Designing an antibody Fv against an HxlR family regulator

How can an antibody cover greasy side chains while satisfying the charged and polar groups between them? That is the problem at this site on an HxlR family transcriptional regulator from Hoylesella pleuritidis, where helices mix leucine and methionine with acidic residues beside a loop carrying both charges. Every structure and outcome here is a computed prediction, untested by experiment.

Target sequence: MAEYSTCPVRQVISKFGNKWSILILYSLHTSERGILRFNELRLLIPDCSPKMLSATLKSLEQSHLIHREIYPVVPPKVEYSLTTTGHSLMPVIMALIEWADQHFDEIVTKKNF

Starting Fv: VH: EVQLVESGGGLVQPGGSLRLSCAASGFRLRIYNMHWVRQAPGKGLEWVGLIRPYFGEIIYDPKFQDRATISADNSKNTAYLQMNSLRAEDTAVYYCAREDLGSLDYWGQGTLVTVSS VL: DIQMTQSPSSLSASVGDRVTITCRASRDINNYVNWYQQKPGKAPKVLIYYADNLAEGVPSRFSGSGSGTDYTLTISSLQPEDFATYYCLQLYYDPSTFGQGTKVEIK

Here is the predicted structure of the unmutated complex.
Amino acid sequence: MAEYSTCPVRQVISKFGNKWSILILYSLHTSERGILRFNELRLLIPDCSPKMLSATLKSLEQSHLIHREIYPVVPPKVEYSLTTTGHSLMPVIMALIEWADQHFDEIVTKKNF
Amino acid sequence: EVQLVESGGGLVQPGGSLRLSCAASGFRLRIYNMHWVRQAPGKGLEWVGLIRPYFGEIIYDPKFQDRATISADNSKNTAYLQMNSLRAEDTAVYYCAREDLGSLDYWGQGTLVTVSS
Amino acid sequence: DIQMTQSPSSLSASVGDRVTITCRASRDINNYVNWYQQKPGKAPKVLIYYADNLAEGVPSRFSGSGSGTDYTLTISSLQPEDFATYYCLQLYYDPSTFGQGTKVEIK
């Protein structure tokens, strides 16, 4: 059995270390009550396809970073929120977002052609 | 280093107006929710309102809804609170504060507004 | 609006005493409560966020607890520098609301 398959860092980073996971976590972090519905997340992240958004939300829920609550009303209401573990991750996520904002021109808009 | 610096306070007559500024440094204003809080002399803290840049939302305590305007200028990294129709009870120190991790983690030093005839 | 009822309004205690301050919310605020210390002439400083997390640089004698509508700030062994006014704030519902404050005096 390869030792890298049990590496804690590799395993944990894979759960949230992507564009859509980071944007979902940020969206929840800055929202009123820390609660958003699927369609609200679609409006906030319009470049994420509905299929990808759904898959990413499921992955974050399975990793215990977000909580999904289903209310049996008509129409059915599904809400997403950060778990305690999700909240504890946010200082790291916010530092990454700040770095990205500060380096936008250098990383994205600067062309060398 | 994160810093917030309020300015624009001073003496104003009843019925007057002031625009308060909150200059931010060490972080980008557009990433964080920003709050305004005031404190009358010898009294407790009173929440005035907030701006959530990511959502394009501005929320006020209802008692200020008709006479306050919160805004931000991202090019200057500065938030604003405009207060109109000022009254004696609006005399207070006005603070701006950054929201992060479910708390107001950084505050400015405050700017005093005195409303007196 | 959510009311935050803070008690007591003031207290006097000796150095070394255990001090407890409470806030009751008029509705469930899902642990979105934080505690602030304010010394005369200064801006407030966050002590506790999300009900029970100690803010960076805050001494470990401070702690928070509670859930639902009932929340508590505890100072396990009061120090002379803890003379201040303490506030709770809920950030769950808009508009956000402060408790009325608790003035702590050192004998």
């Amino acid at each position: 059995m390869a030792e890298y398959s049990t590496c804690p860092v590799r395993q944990v980073i894979s759960k949230f270390g992507n564009k859509w996971s980071i944007l979902i976590l940020y969206s929840l972090h800055t929202s009123e009550r820390g609660i958003l519905r699927f369609n609200e997340l679609r409006l906030l992240i319009p470049d994420c396809s509905p299929k990808m958004l759904s898959a990413t939300l499921k992955s974050l829920e399975q990793s215990h970073l977000i909580h999904r609550e289903i209310y049996p009303v008509v129409p059915p209401k599904v809400e997403y929120s950060l778990t305690t573990t999700g909240h504890s991750l946010m200082p790291v996520i916010m530092a990454l977002i700040e770095w990205a904002d500060q380096h936008f021109d250098e990383i994205v808009t600067k062309k060398n052609f | 280093e994160v810093q917030l610096v309020e300015s624009g306070g001073g003496l104003v007559q009843p019925g007057g107006s002031l625009r308060l500024s909150c200059a931010a440094s060490g972080f980008r204003l557009r990433i964080y929710n920003m709050h305004w809080v005031r404190q009358a002399p010898g009294k407790g803290l009173e929440w005035v309102g907030l701006i959530r840049p990511y959502f394009g939302e501005i929320i006020y305590d209802p008692k200020f809804q008709d006479r306050a305007t919160i805004s931000a200028d991202n090019s200057k990294n500065t938030a604003y609170l405009q207060m109109n129709s000022l009254r004696a009870e609006d005399t207070a120190v006005y603070y701006c504060a950054r929201e992060d991790l479910g708390s107001l983690d950084y505050w400015g030093q405050g700017t005093l507004v005195t409303v007196s005839s | 609006d959510i009311q935050m009822t803070q008690s007591p309004s003031s207290l006097s205690a000796s150095v070394g005493d255990r001090v407890t301050i409470t806030c009751r919310a008029s509705r469930d605020i899902n642990n979105y409560v934080n505690w602030y210390q304010q010394k005369p002439g200064k801006a407030p400083k966050v002590l506790i966020y999300y009900a029970d997390n100690l803010a960076e640089g805050v001494p470990s004698r401070f702690s928070g607890s509670g859930s639902g509508t009932d929340y508590t700030l505890t100072i396990s062994s009061l120090q002379p520098e803890d003379f201040a006014t303490y506030y709770c704030l809920q950030l769950y519902y808009d508009p956000s609301t402060f408790g009325q404050g608790t003035k702590v005096e050192i004998k």

Binder residues carry H: for the heavy chain or L: for the light chain, and target residues have no prefix. Numbering is sequential along each chain and follows no antibody scheme. Each variant is compared with the template, the best design up to that point.

1. What does changing H:tyrosine 54 to arginine do? It is predicted to be beneficial, and the variant becomes the template. In CDR-H2, tyrosine lies against Tyr26, Ser27 and Leu44 and hydrogen-bonds to Ser27. Arginine keeps that bond and the packing on Tyr26 and Leu44, while adding a hydrogen bond to the Leu44 backbone. Its long stem and hydrogen-donating tip probably suit this partly greasy, partly polar patch.

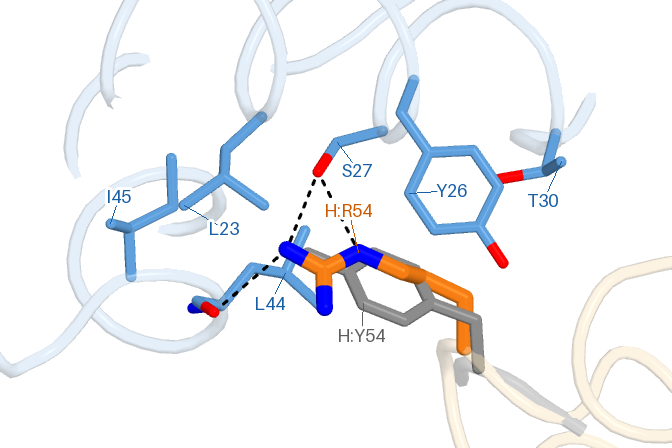
H:tyrosine 54 to arginine near Tyr26, Ser27 and Leu44, with the old side chain gray, the new one orange and target residues blue. In every panel, a dashed line is a polar contact in that particular model; some don't hold up in repeat predictions, and the text doesn't count them.

2. How do H:phenylalanine 27 to lysine and H:asparagine 33 to tyrosine fare together? They come out far behind in the prediction, and the template stands. Within CDR-H1, H:Phe27 only grazes Glu98, while H:Asn33 hydrogen-bonds to the Thr30 backbone. The variant cannot be placed reliably on the target. Losing that bond or disturbing the loop's shape could be responsible, but the substitutions are not separated.

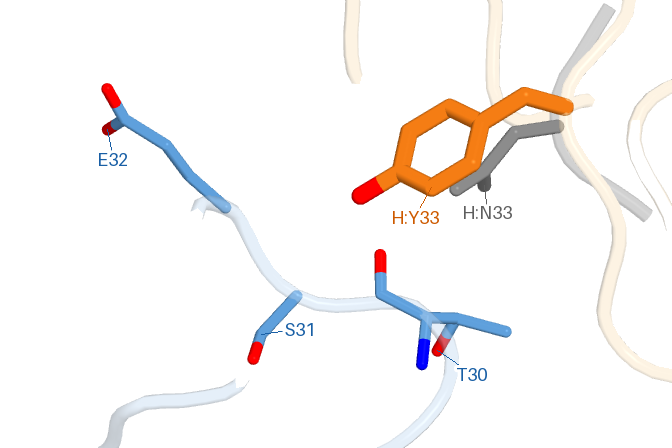
H:asparagine 33 to tyrosine, overlaid on the template's pose, near Thr30, Ser31 and Glu32.

3. What follows from H:glutamate 57 to glutamine, H:glycine 102 to arginine and L:isoleucine 29 to valine? The modelled interface deteriorates sharply, so none is kept. These positions, in CDR-H2, CDR-H3 and CDR-L1 respectively, have no steady target contact in the template, and the variant has no dependable pose. Contacts leave the result unexplained.

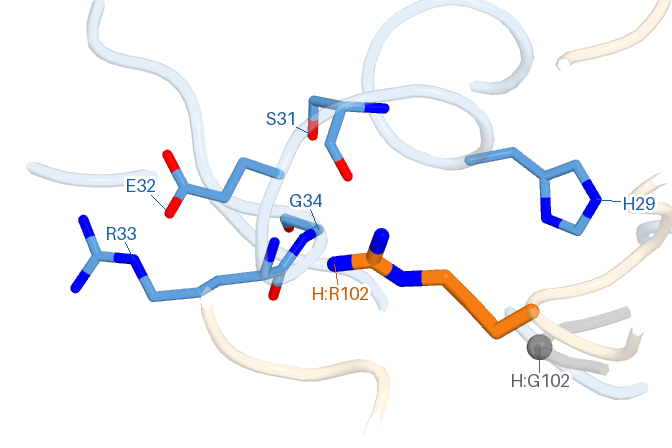
H:glycine 102 to arginine, overlaid on the template's pose, near His29, Ser31 and Arg33.

4. What about H:arginine 28 to serine with H:glycine 102 to arginine and L:isoleucine 29 to valine? The modelled interface improves, and all three enter the template. In CDR-H1, H:Arg28 packs against Asp101 and forms a salt bridge with it. Serine instead hydrogen-bonds to Asp101 and, through its backbone, to Glu98. H:Arg102 reaches the Ser31 backbone with a hydrogen bond, while L:Val29 stays out of contact. The new bonds plausibly help, though no single substitution can take the credit.

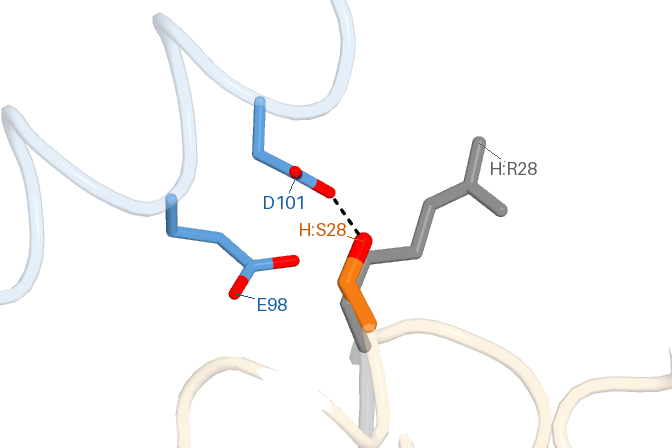
H:arginine 28 to serine beside Glu98 and Asp101.

5. How does H:glutamate 57 to glutamine perform alone? It is predicted to be strongly deleterious and is dropped. The glutamate has no steady target contact, yet the variant yields no trustworthy pose. This substitution may also account for variant 3, although the contacts offer no mechanism.

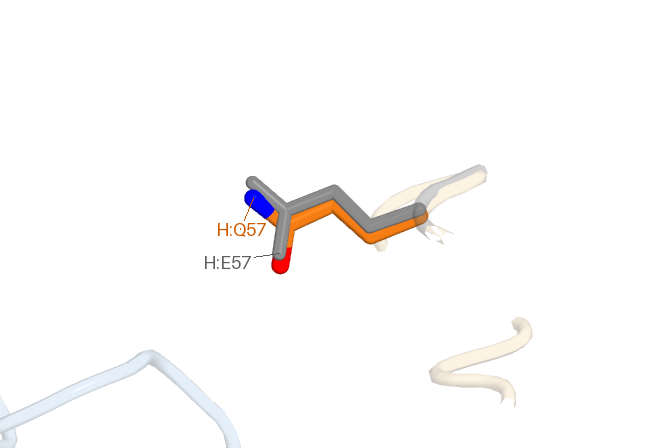
H:glutamate 57 to glutamine, overlaid on the template's pose, with no target residue close enough to draw.

6. What happens with H:phenylalanine 55 to tyrosine and L:tyrosine 93 to methionine? The pair is predicted to be neutral, leaving the template unchanged. H:Tyr55 preserves the CDR-H2 ring's packing on Thr30, Ser31, Leu36 and Leu44, and trades packing on Ser27 for a hydrogen bond to its backbone. In CDR-L3, methionine rests on Arg33 as tyrosine does. Keeping much the same coverage may explain the tie.

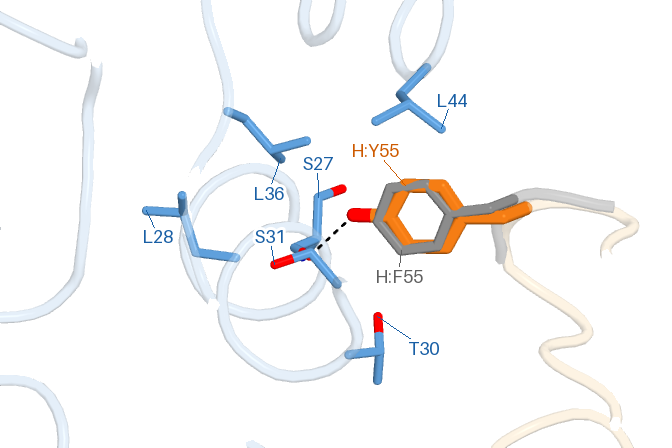
H:phenylalanine 55 to tyrosine among Ser27, Thr30, Ser31, Leu36 and Leu44.

7. Where does H:aspartate 100 to tryptophan leave the design? It comes out about level in the prediction and is not adopted. This CDR-H3 aspartate only brushes His29 and Met94. Tryptophan packs against Pro91, and elsewhere L:Tyr32 gains a hydrogen bond to His87. There seems to be room for a large ring, but little reward for it.

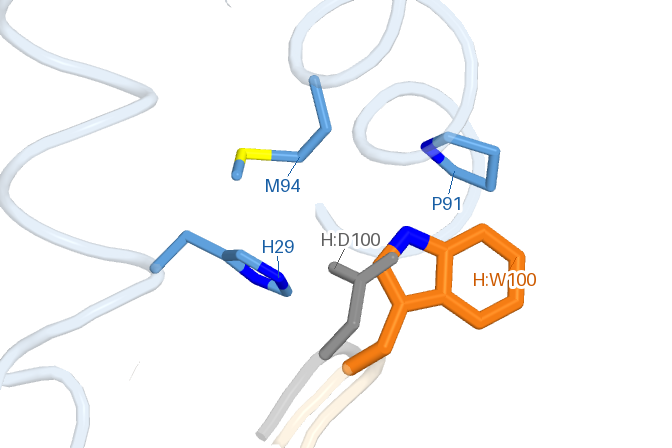
H:aspartate 100 to tryptophan near His29, Pro91 and Met94.

8. What is the effect of H:isoleucine 31 to leucine? The modelled interface holds steady, and isoleucine stays. Both residues hydrogen-bond to Tyr26 through the CDR-H1 backbone and lie against Ile97, Glu98 and Asp101. Leucine gives up packing on Tyr26, apparently at little cost, so either aliphatic shape seems acceptable.

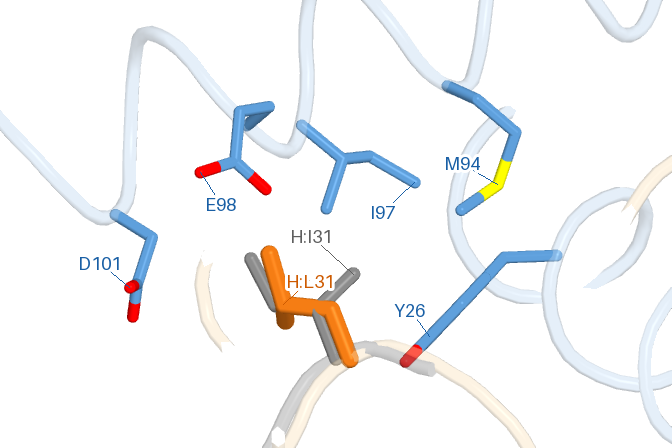
H:isoleucine 31 to leucine near Tyr26, Ile97, Glu98 and Asp101.

9. How does the design respond to H:arginine 30 to valine, H:tyrosine 32 to glycine and L:tyrosine 93 to phenylalanine? It falls far behind in the prediction, and the template is retained. The original residues supply, respectively, a salt bridge to Asp101, packing on Met94 and packing on Arg33. No reliable pose emerges for the variant. Valine cannot form a salt bridge and glycine has no side chain to pack, making the CDR-H1 changes the likelier, though unproven, causes.

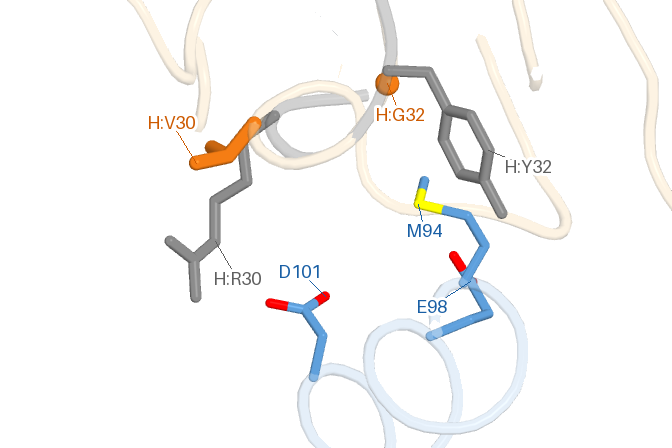
H:arginine 30 to valine and H:tyrosine 32 to glycine, overlaid on the template's pose, near Met94, Glu98 and Asp101.

10. What comes of H:aspartate 100 to asparagine with L:valine 33 to phenylalanine? The pair comes out ahead in the prediction and is carried forward. Asparagine, like aspartate, only skims His29 and Met94, and neither residue at L:33, in CDR-L1, steadily touches the target. Their contacts do not explain the gain. Removing a charge or altering packing within the Fv might contribute.

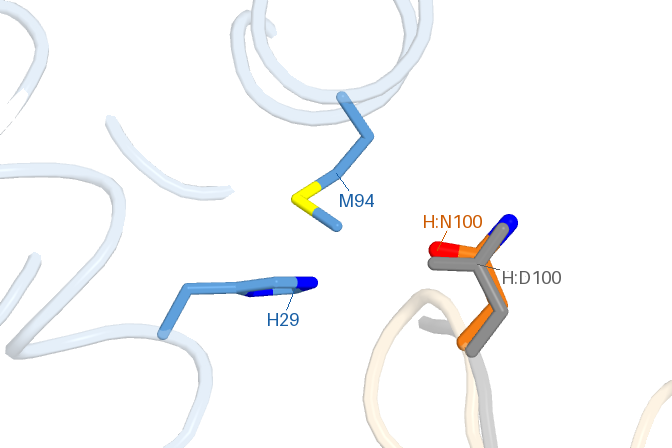
H:aspartate 100 to asparagine near His29 and Met94.

11. What does H:glutamate 57 to glutamine do on this template? It is predicted to be neutral and is left out. Neither residue makes steady target contact, although H:Arg102 gains packing on His29. Set beside variant 5, this suggests that the effect depends on the surrounding sequence, or that the prediction is unstable here.

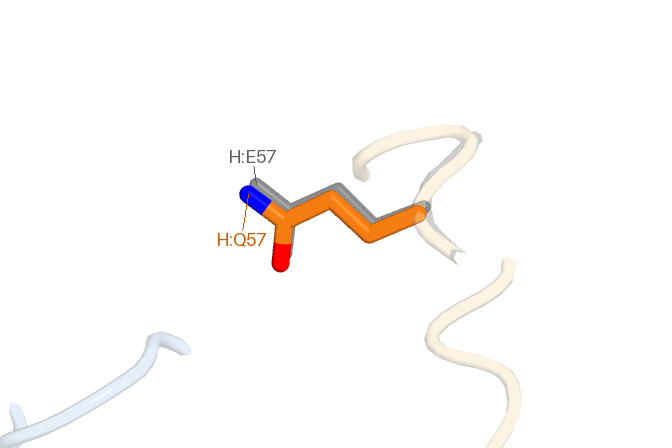
H:glutamate 57 to glutamine, with no target residue near enough to show.

12. How do H:isoleucine 31 to tyrosine and H:phenylalanine 55 to leucine compare with the template? They are predicted to be deleterious and are set aside. H:Tyr31 keeps isoleucine's contacts except with Glu98, which H:Tyr32 now packs against. H:Leu55 keeps the ring's contacts except with Ser27, and H:Leu101 loses Met90. A poorer fit along the helices is a plausible cause, but either substitution could be responsible.

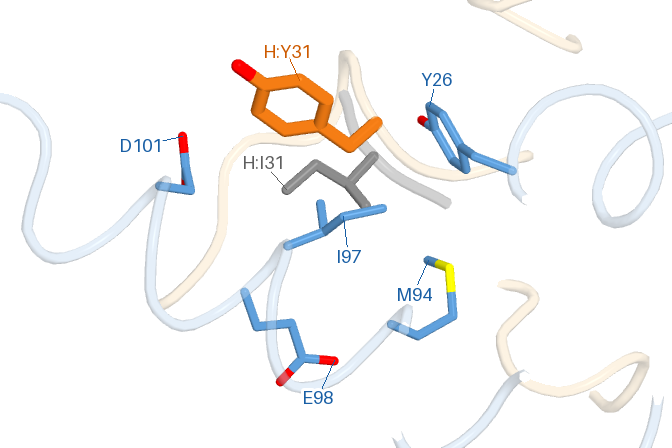
H:isoleucine 31 to tyrosine near Tyr26, Ile97, Glu98 and Asp101.

13. What results from H:serine 28 to tyrosine and L:aspartate 94 to lysine? The modelled interface deteriorates greatly, and the template stands. Tyrosine lies against Asp101 but loses serine's hydrogen bonds to Glu98 and Asp101. In CDR-L3, lysine removes a like-charge pairing with Glu32, yet also loses aspartate's packing and backbone hydrogen bond there, scarcely touching it. Elsewhere, H:Tyr32 bonds to Glu98, H:Arg102 bonds to the Leu28 backbone, and H:Glu57 comes close to the similarly charged Glu32. The lost bonds and new repulsion may outweigh the gains.

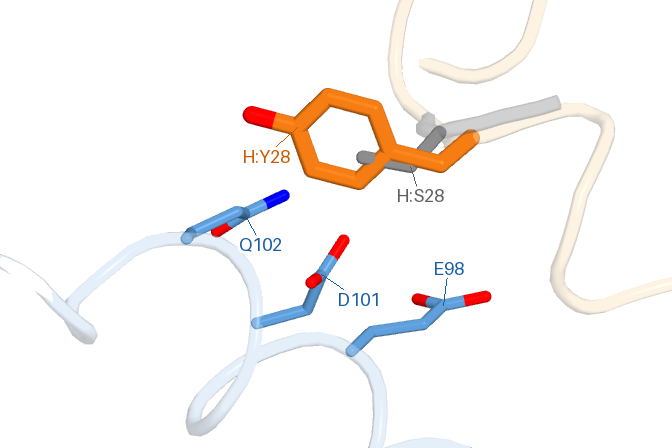
H:serine 28 to tyrosine near Glu98, Asp101 and Gln102.

14. What about H:arginine 54 to tyrosine, L:tyrosine 32 to glutamine and L:tyrosine 92 to asparagine? This variant comes out behind in the prediction and is not kept. H:Tyr54 forfeits the bond to the Leu44 backbone, consistent with variant 1. In CDR-L1, L:Tyr32 covers Arg33, Gly34 and His87 and hydrogen-bonds to His87, which glutamine only grazes. In CDR-L3, L:Asn92 retains both packing and the backbone-to-backbone bond with Arg33. The first two substitutions therefore look more costly.

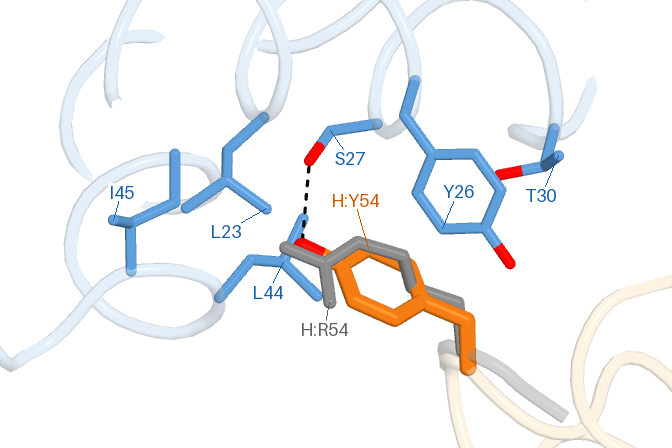
H:arginine 54 to tyrosine near Tyr26, Ser27 and Leu44.

15. How do H:serine 28 to arginine, H:isoleucine 31 to arginine and H:arginine 52 to tyrosine fare? They are predicted to be strongly deleterious, and none is adopted. They replace serine's hydrogen-bonding group, isoleucine's packing around Tyr26 and Ile97, and the CDR-H2 arginine lying against Glu32. The variant's pose is too uncertain to interpret. Since the starting design accommodates H:Arg28, the other substitutions or their combination are more suspect.

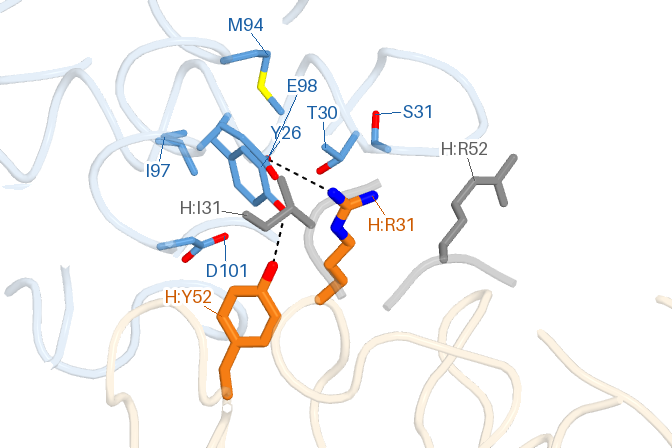
H:isoleucine 31 to arginine and H:arginine 52 to tyrosine, overlaid on the template's pose, near Tyr26, Glu32's neighbor Ser31, Ile97 and Asp101.

The best design overall is variant 10, which carries H:Ser28, H:Arg54, H:Asn100, H:Arg102, L:Val29 and L:Phe33. It is far ahead of the start in the prediction, with a confidently modelled interface.

Final Fv: VH: EVQLVESGGGLVQPGGSLRLSCAASGFSLRIYNMHWVRQAPGKGLEWVGLIRPRFGEIIYDPKFQDRATISADNSKNTAYLQMNSLRAEDTAVYYCARENLRSLDYWGQGTLVTVSS VL: DIQMTQSPSSLSASVGDRVTITCRASRDVNNYFNWYQQKPGKAPKVLIYYADNLAEGVPSRFSGSGSGTDYTLTISSLQPEDFATYYCLQLYYDPSTFGQGTKVEIK

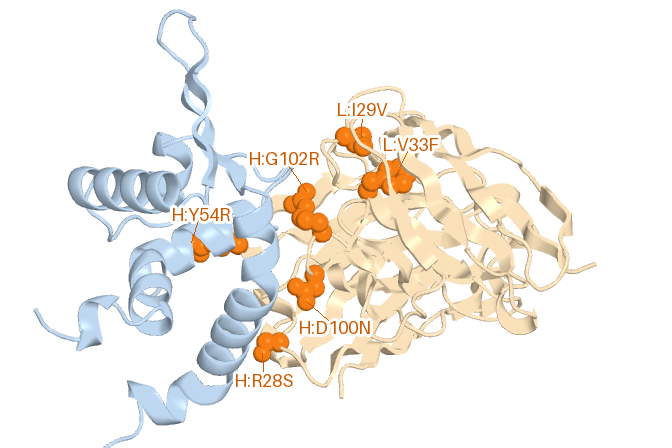
The final complex, with the target pale blue, the binder pale orange and side chains that differ from the start as orange spheres.

What, then, does this target want? The clearest predicted preference is arginine at H:54, combining packing with hydrogen bonds to Ser27 and the Leu44 backbone. Beside it, the predictions favor an aromatic ring at H:55 over Leu36 and Leu44. Along the helix bearing Glu98 and Asp101, they favor a small hydrogen-bonding residue at H:28, a positive charge at H:30, isoleucine or leucine at H:31, and tyrosine at H:32 against Met94.

In the favored design, H:Asn33 and H:Arg102 bond to the target backbone from His29 to Ser31, H:Leu101 covers Met90 and Pro91, and H:Arg52 lies against Glu32. L:Tyr32 and L:Tyr50 pack and hydrogen-bond at His87, while L:92 to L:94 hold Glu32 and Arg33, partly through backbone bonds.

The predictions disfavor combinations that strip CDR-H1 of its salt bridge and packing, add bulk at H:28, H:31 or H:33, or remove the ring at L:32, although these changes are never isolated. They also give no support to choosing by charge alone, since neither added arginines near the acidic helix nor lysine near Glu32 appears in a variant that comes out ahead.